A phenylalanine set among the aliphatic side chains of neighbouring strands is the most distinctive residue of this site on the target, an AbrB family transcriptional regulator from Bacillus. The binder is an 80-residue minibinder. All structures and binding effects described here are computed predictions, and none is an experimental measurement.

Target sequence: MKFTGIIQYVDSKGRIGIPRELANILEIQAVPVDFTVENGLLVLQRHREACIITGKVSRRNISLANGKIKVHPKEVNQLIEELKEYLEKID

Starting binder sequence: SSFLNALGKKLVISLTPMSKEEYEEAIKEFKPLEGITVDFYDEIEKLLGKIITSIDENGNVKETELTSKPGLIKVTLLIQ

The two are predicted to dock like this:
């Protein structure tokens, strides 16, 4: 059985710590995040309006993939290049 | 490629009530890790409002409020 979860406790000020390794995997350091409920469970992830490249929320972000991907216009070329690199790796 | 690795990943947070004895034992064996800090109760109040109520066999509502005893709730964090 692989690792099934990390146990935390809520401190006296109502806060929890998210271990750095989990924060790195989610890429949520110093960027806006969303708390939502999915299938009866609490879920934390990057903000749904955040640019997929920078993690920043901006009114200028454009919406792609039926609203599932947001990207700032200044980052579109980087998005294209990373997708091209990804395609080369999956051959 | 790093953004593709993170795409769609989310942290699933499960809450489990703990007795005082369970909580005291758990914090002895488990040290908080350094990382980012989240105002957890504030976010929970925005999302859930009231905690799930139960109804007894006579139809009377029983309520357990999440915010009544900080630190008596086990929080399990899992990447999905």
């Amino acid at each position: 059985m692989k690792f099934t979860g990390i146990i935390q406790y809520v401190d006296s000020k109502g806060r929890i710590g998210i271990p750095r390794e989990l924060a790195n995997i989610l890429e949520i350091q110093a960027v806006p995040v969303d708390f939502t409920v999915e299938n009866g469970l609490l879920v934390l992830q990057r903000h749904r309006e955040a640019c997929i490249i920078t993690g920043k929320v901006s009114r200028r972000n454009i919406s792609l993939a039926n609203g599932k991907i947001k990207v700032h216009p200044k980052e579109v070329n980087q998005l294209i290049e990373e997708l091209k690199e990804y395609l080369e790796k999956i051959d | 490629s790093s953004f593709l690795n993170a795409l769609g990943k989310k942290l699933v947070i499960s809450l489990t009530p703990m007795s005082k004895e369970e909580y005291e034992e758990a914090i002895k064996e488990f040290k908080p890790l350094e990382g980012i800090t989240v105002d957890f109760y504030d976010e929970i109040e925005k999302l859930l409002g009231k905690i799930i109520t139960s109804i007894d066999e006579n139809g009377n509502v029983k309520e357990t409020e999440l915010t009544s005893k900080p630190g008596l709730i086990k929080v399990t964090l899992l990447i999905q």

The binder's first, second and fifth strands form backbone hydrogen bonds with the target, and its first helix rests against a helix near the target's C-terminus. Each variant is made from, and compared with, the working design, which is initially the starting binder.

## Variant 1: T37R

T37R, in the binder's second strand, leaves the modelled interface essentially unchanged and is not kept. Thr37 lies against target Arg15. The arginine retains that contact, reaches target Gly17 and forms a salt bridge with target Asp11. It also brings its positive charge close to that of Arg15, which may cancel the benefit of the new ion pair.

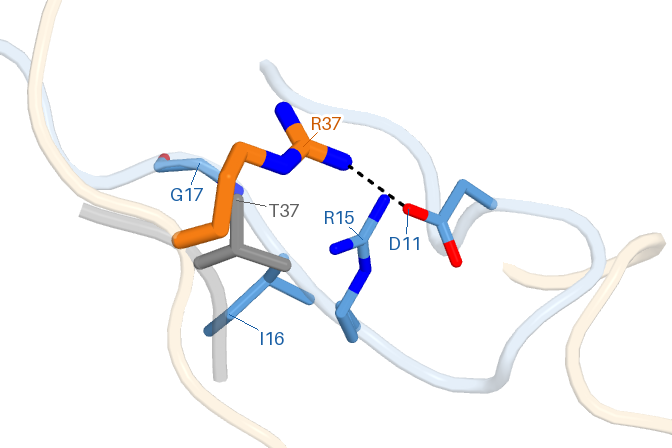
T37R is shown with the old side chain in gray, the new one in orange, and target Asp11, Arg15, Ile16 and Gly17 in blue. Dashes in these pictures mark polar contacts in a single prediction; a bond that most other predictions lack is treated as absent in the text.

## Variant 2: L11E/Y41S

With L11E/Y41S the modelled interface deteriorates, and both mutations are dropped. Binder Leu11, in the first strand, pairs its backbone with target Leu44 and sits among target Ile18, Leu26 and Leu44. Binder Tyr41, in the third helix, covers target Gly14. The variant cannot be placed reliably. A carboxylate in the leucine's nonpolar surroundings is a plausible cause, although the serine may contribute.

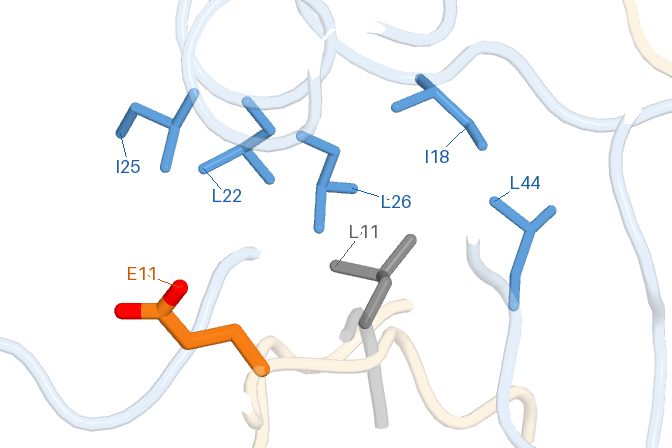
L11E is overlaid on the working design's pose near target Ile18, Leu22, Leu26 and Leu44.

## Variant 3: G35W/K74R

G35W/K74R makes no appreciable difference to the modelled interface, so the working design stands. In the binder's second strand, Gly35 only grazes the target, whereas tryptophan lies across target Gly17, Ile18 and Pro19. In the fifth strand, Lys74 contacts target Ile7, but arginine merely brushes target Gln8. The gain and loss may offset each other, or both may be unimportant.

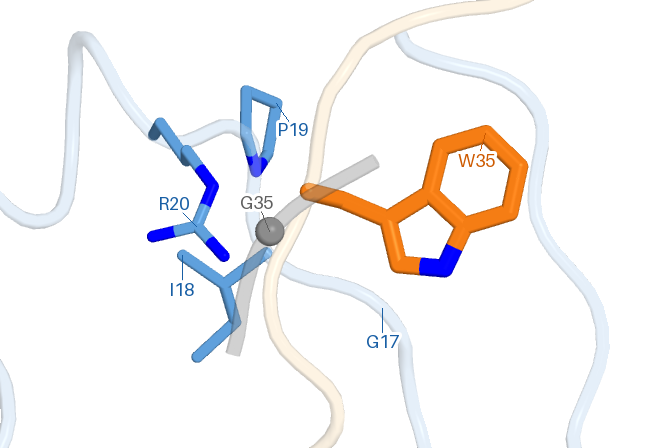
G35W is shown beside target Gly17, Ile18, Pro19 and Arg20.

## Variant 4: L33M

The modelled interface holds steady with L33M, which is not carried forward. Leucine and methionine at this binder loop position both rest on target Pro19, suggesting that either nonpolar side chain serves. New contacts elsewhere, with target Gly40 and Leu41, bring no evident advantage.

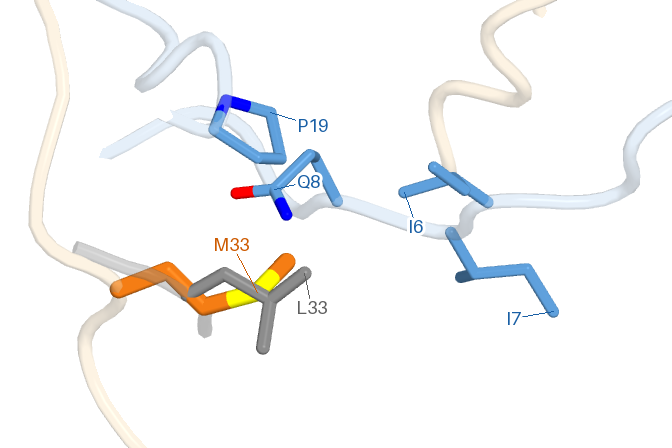
L33M is shown with target Ile6, Ile7, Gln8 and Pro19.

## Variant 5: I44R

The modelled interface deteriorates sharply with I44R, and the mutation is rejected. Ile44, in the binder's third helix, has no consistent target contact, and the variant has no dependable pose, so contacts do not explain the loss. One possibility is that a long, charged side chain fits poorly near target Val37 and Leu42 or disturbs the binder's own packing.

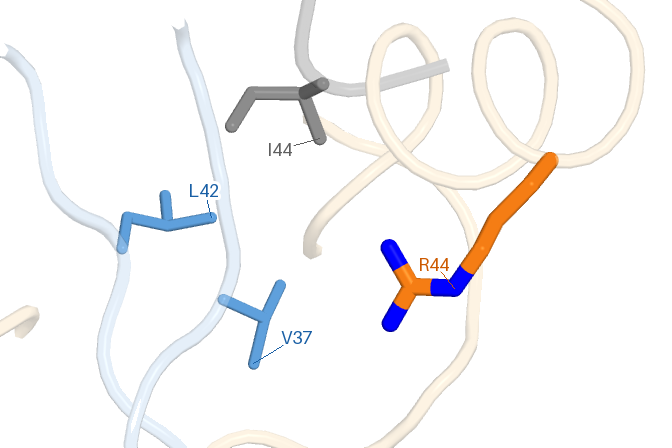
I44R is overlaid on the working design's pose near target Val37 and Leu42.

## Variant 6: F3Q/L77E

F3Q/L77E causes the modelled interface to deteriorate and is discarded. Binder Phe3, in the first helix, contacts target Ile52, Ile53, Leu79 and Glu82. Binder Leu77, in the fifth strand, pairs its backbone with target Ile6 and touches target Gln8 and Leu22. The variant's placement is uncertain. Both mutations put polar groups where hydrophobic side chains had packed, and either could be responsible.

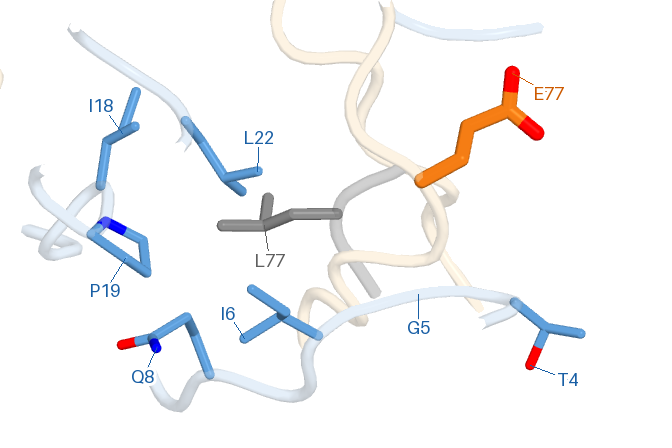
L77E is overlaid on the working design's pose among target Ile6, Gln8, Ile18 and Leu22.

## Variant 7: F3R

With F3R alone, the modelled interface is about as good as before, and the binder keeps its phenylalanine. Arginine gives up the ring's packing against target Ile52, Leu79 and Glu82, but stays against target Ile53 and hydrogen-bonds to its backbone. The arginine's own backbone also bonds to Glu82. These polar contacts may compensate, and an aromatic ring appears dispensable here.

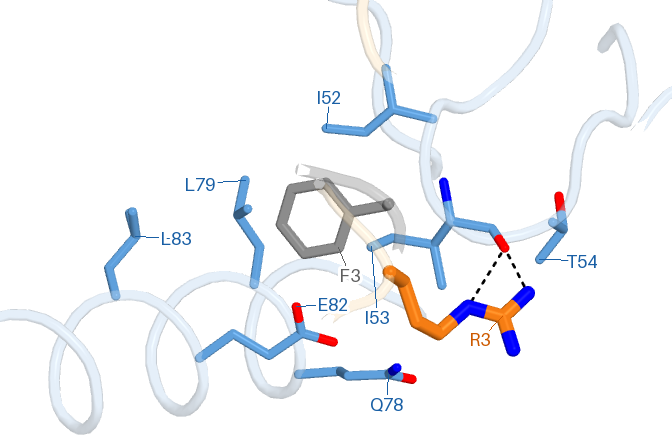
F3R is shown with target Ile52, Ile53, Leu79 and Glu82.

## Variant 8: L47V

L47V, in the binder's third helix, has little effect on the modelled interface and is not retained. Leu47 reaches target Leu42, while the shorter valine makes no lasting target contact. Binder Phe40 also loses touch with Leu42, so these particular contacts seem to contribute little.

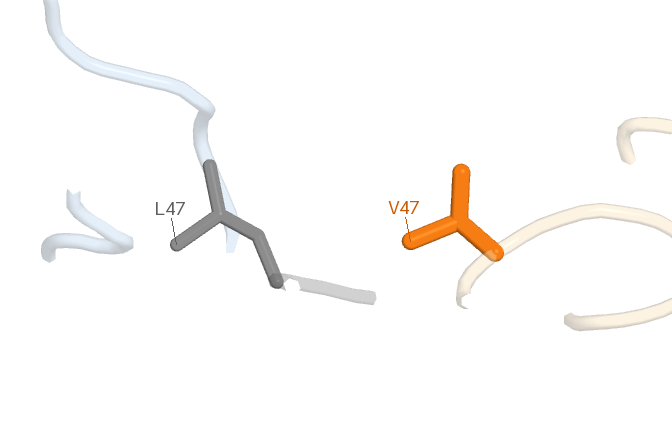
L47V is shown with the old binder overlaid on the new pose.

## Variant 9: F30K

Under F30K the modelled interface deteriorates, leaving the working design in place. Phe30, in the loop after the binder's second helix, leans on target Gln8. No trustworthy pose emerges for the lysine variant. Exchanging the ring for a flexible, charged side chain probably removes useful nonpolar packing beside this target strand.

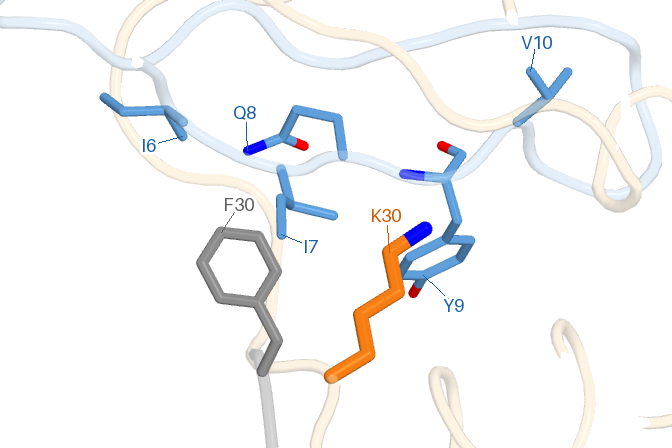
F30K is overlaid on the working design's pose beside target Ile7, Gln8, Tyr9 and Val10.

## Variant 10: L47K/L77E

L47K/L77E produces a large deterioration in the modelled interface and is set aside. Binder Leu47 normally meets target Leu42, and binder Leu77 meets target Gln8 and Leu22. The new contacts cannot be assigned with confidence. Placing charges against target leucines would carry a desolvation cost, a likely explanation, but the share of each mutation is unknown.

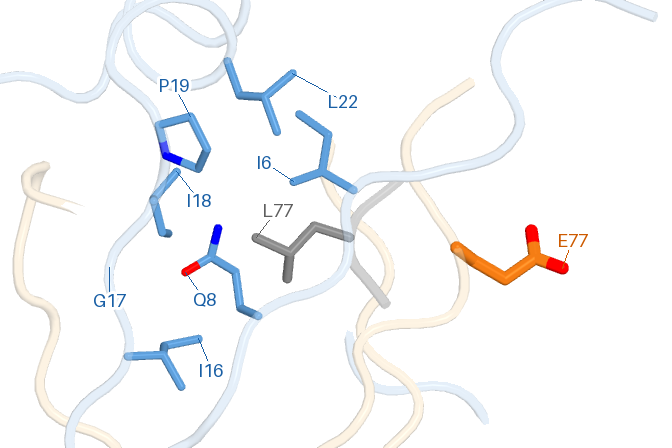
L77E is overlaid on the working design's pose near target Gln8, Ile16, Ile18 and Leu22.

## Variant 11: I44V

I44V leaves the modelled interface much as it was and is not adopted. Where isoleucine has no regular partner, valine just skims target Leu42. Elsewhere, contacts form with target Val37 and Ser12, and one with target Pro19 is lost. The contrast with I44R suggests that this helix position tolerates a smaller nonpolar residue far better than a long, charged one.

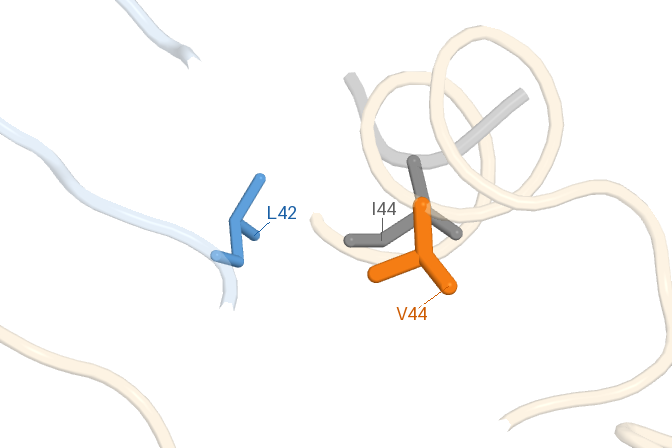
I44V is shown beside target Leu42.

## Variant 12: F30Y/L77P

The modelled interface deteriorates with F30Y/L77P, and neither mutation is kept. Binder Phe30 and Leu77 both contact target Gln8, but their replacements cannot be positioned with certainty. Proline lacks an amide hydrogen and distorts strands, so it may disrupt the backbone pairing with target Ile6. An effect of the tyrosine's added hydroxyl cannot be excluded.

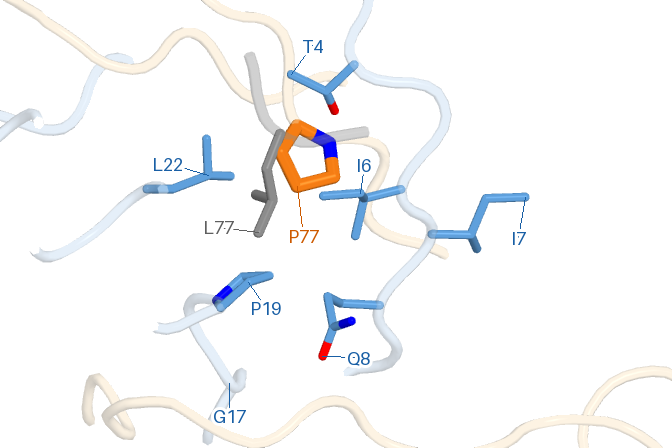
L77P is shown with target Thr4, Ile6, Gln8 and Leu22.

## Variant 13: L11R/L77A

With L11R/L77A the modelled interface deteriorates severely, and the pair is rejected. The variant has no well-defined pose. Arginine would bring charge into the patch of target Ile18, Leu26 and Leu44 that holds binder Leu11, while alanine would shorten the reach of binder position 77 toward target Leu22. Both leucines may matter, though no variant changes either alone.

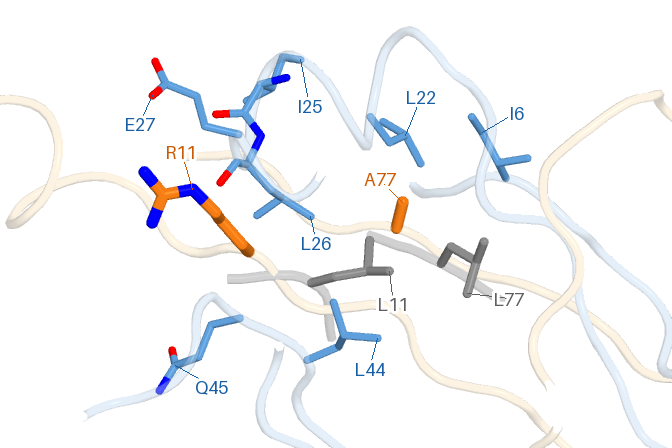
L11R/L77A is overlaid on the working design's pose near target Ile6, Leu22, Leu26 and Leu44.

## Variant 14: P32K

P32K is effectively neutral for the modelled interface and is not taken forward. Neither proline nor lysine at this binder loop position engages the target consistently. The binder's fifth strand does shift register: its Val75 pairs with target Ile6 instead of Gln8, and its Leu77 with target Phe3 instead of Ile6. Local contacts offer no explanation for this shift.

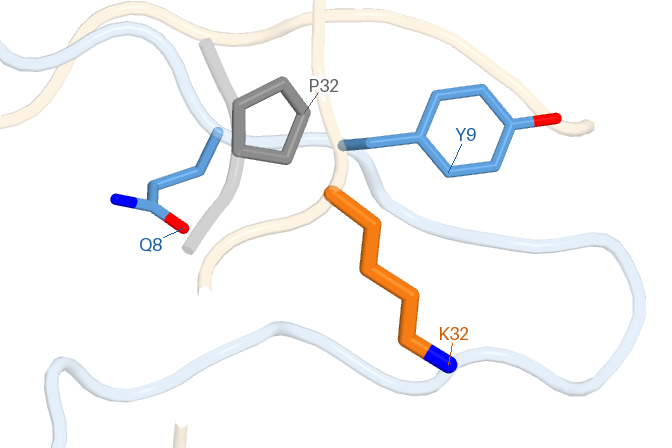
P32K is shown with target Gln8 and Tyr9.

## Variant 15: F30V/I73Y

With F30V/I73Y the modelled interface improves greatly, and this variant becomes the working design. Binder Val30 rests on target Tyr9, whereas the phenylalanine lay on target Gln8. In the binder's fifth strand, Ile73 hardly reaches Gln8, but Tyr73 packs against target Val10 and forms a backbone hydrogen bond with it. Binder Tyr23 also trades its contact with Tyr9 for a hydrogen bond to the Val10 backbone. Longer strand pairing and a closer fit around these target residues may explain the gain, which cannot be credited to either mutation alone.

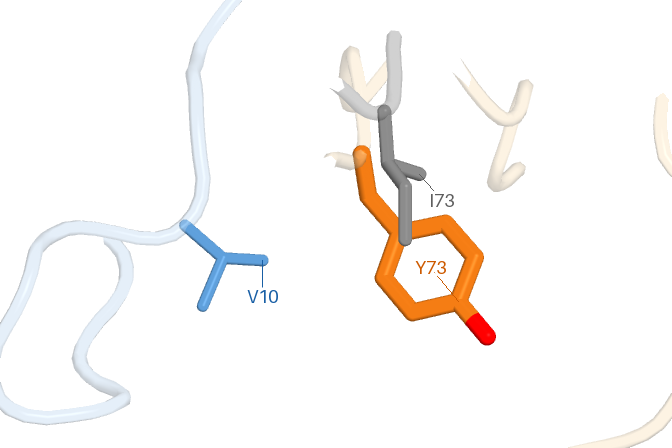
I73Y is shown beside target Val10.

## Variant 16: I36K/Y41L

I36K/Y41L leaves the modelled interface level with the new working design and is not kept. Ile36, in the binder's second strand, contacts target Ile18, Ala23, Ile28 and Gln29. Lysine preserves the backbone pairing with Ile18 and loses the packing on Ile18 and Ala23, but reaches target Val33 and hydrogen-bonds to the backbones of target Ile28 and Val31. Those bonds may offset the cost of its charge. Binder Leu41 keeps the tyrosine's interactions with target Gly14 while losing target Val10.

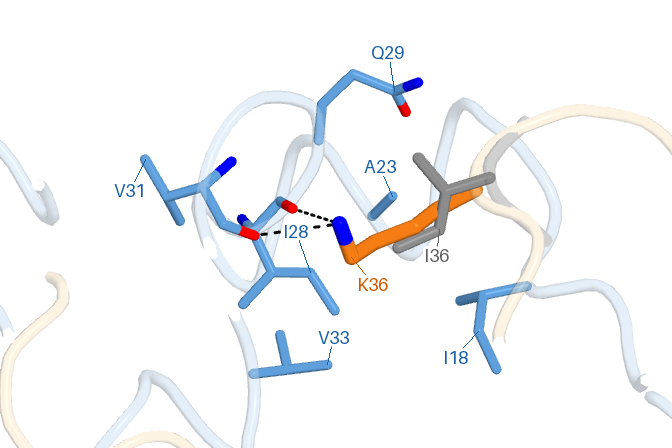
I36K is shown among target Ile18, Ala23, Ile28, Gln29, Val31 and Val33.

## Variant 17: F40V

The modelled interface improves with F40V, which joins the working design. Phe40, in the loop before the binder's third helix, touches target Val10, Arg15, Ile16, Phe35 and Leu42. Valine relinquishes Val10 and Arg15 but keeps the rest, along with the backbone hydrogen bond to target Gly14. Binder Ile13, Val38 and Glu43 gain contacts with target Ile16, Ile18 and Leu42, respectively, although the third helix loses some with target Val10 and Phe35. The smaller side chain may let the adjacent strands settle closer to the target.

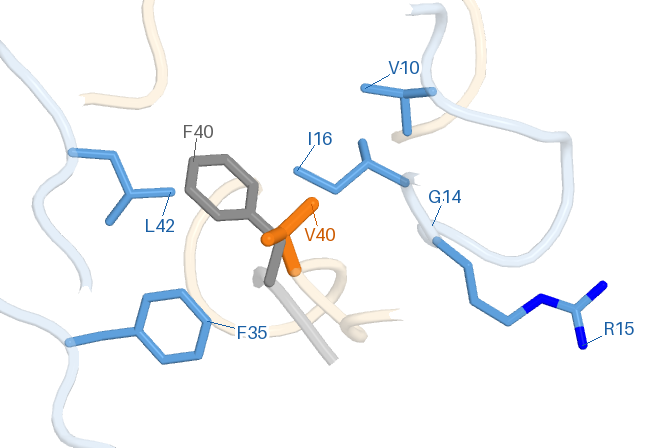
F40V is shown with target Val10, Gly14, Arg15, Ile16, Phe35 and Leu42.

## The final design and the target's preferences

The best design overall carries F30V/F40V/I73Y, and its modelled interface is confidently placed and greatly improved over the start.

Final binder sequence: SSFLNALGKKLVISLTPMSKEEYEEAIKEVKPLEGITVDVYDEIEKLLGKIITSIDENGNVKETELTSKPGLYKVTLLIQ

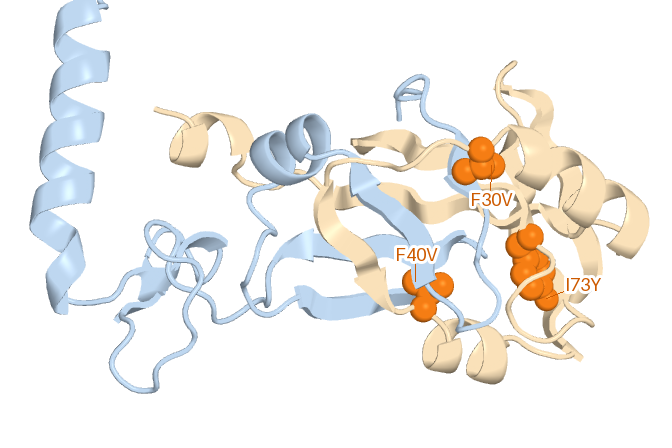
The final complex is shown with the target in pale blue, the binder in pale orange and the F30V/F40V/I73Y side chains as orange spheres.

The predictions favor a binder that pairs backbone to backbone with the target and fills the space between with nonpolar side chains. Binder Leu11 and Ile13 pair with target Leu44 and Leu42, and binder Ile36, Val38 and Val40 with target Ile18, Ile16 and Gly14. The fifth strand, through Tyr73, Val75, Leu77 and Ile79, follows the target from Val10 back to Lys2.

In the binder, the favored choices are a compact valine at position 40 against target Phe35, and Val30 together with Tyr73 beside target Tyr9 and Val10. Leucine is best retained at positions 11 and 77, with isoleucine or valine at 44. Positions 3, 36 and 37 accept basic residues that find polar partners, though without a predicted gain in binding.

The predictions argue against lysine at binder position 30 and arginine at 44. On the less direct evidence of paired mutations, they also disfavor charge at position 11 and glutamate, proline or alanine at 77. Added bulk or an extra salt bridge is not in itself enough to improve the modelled interface.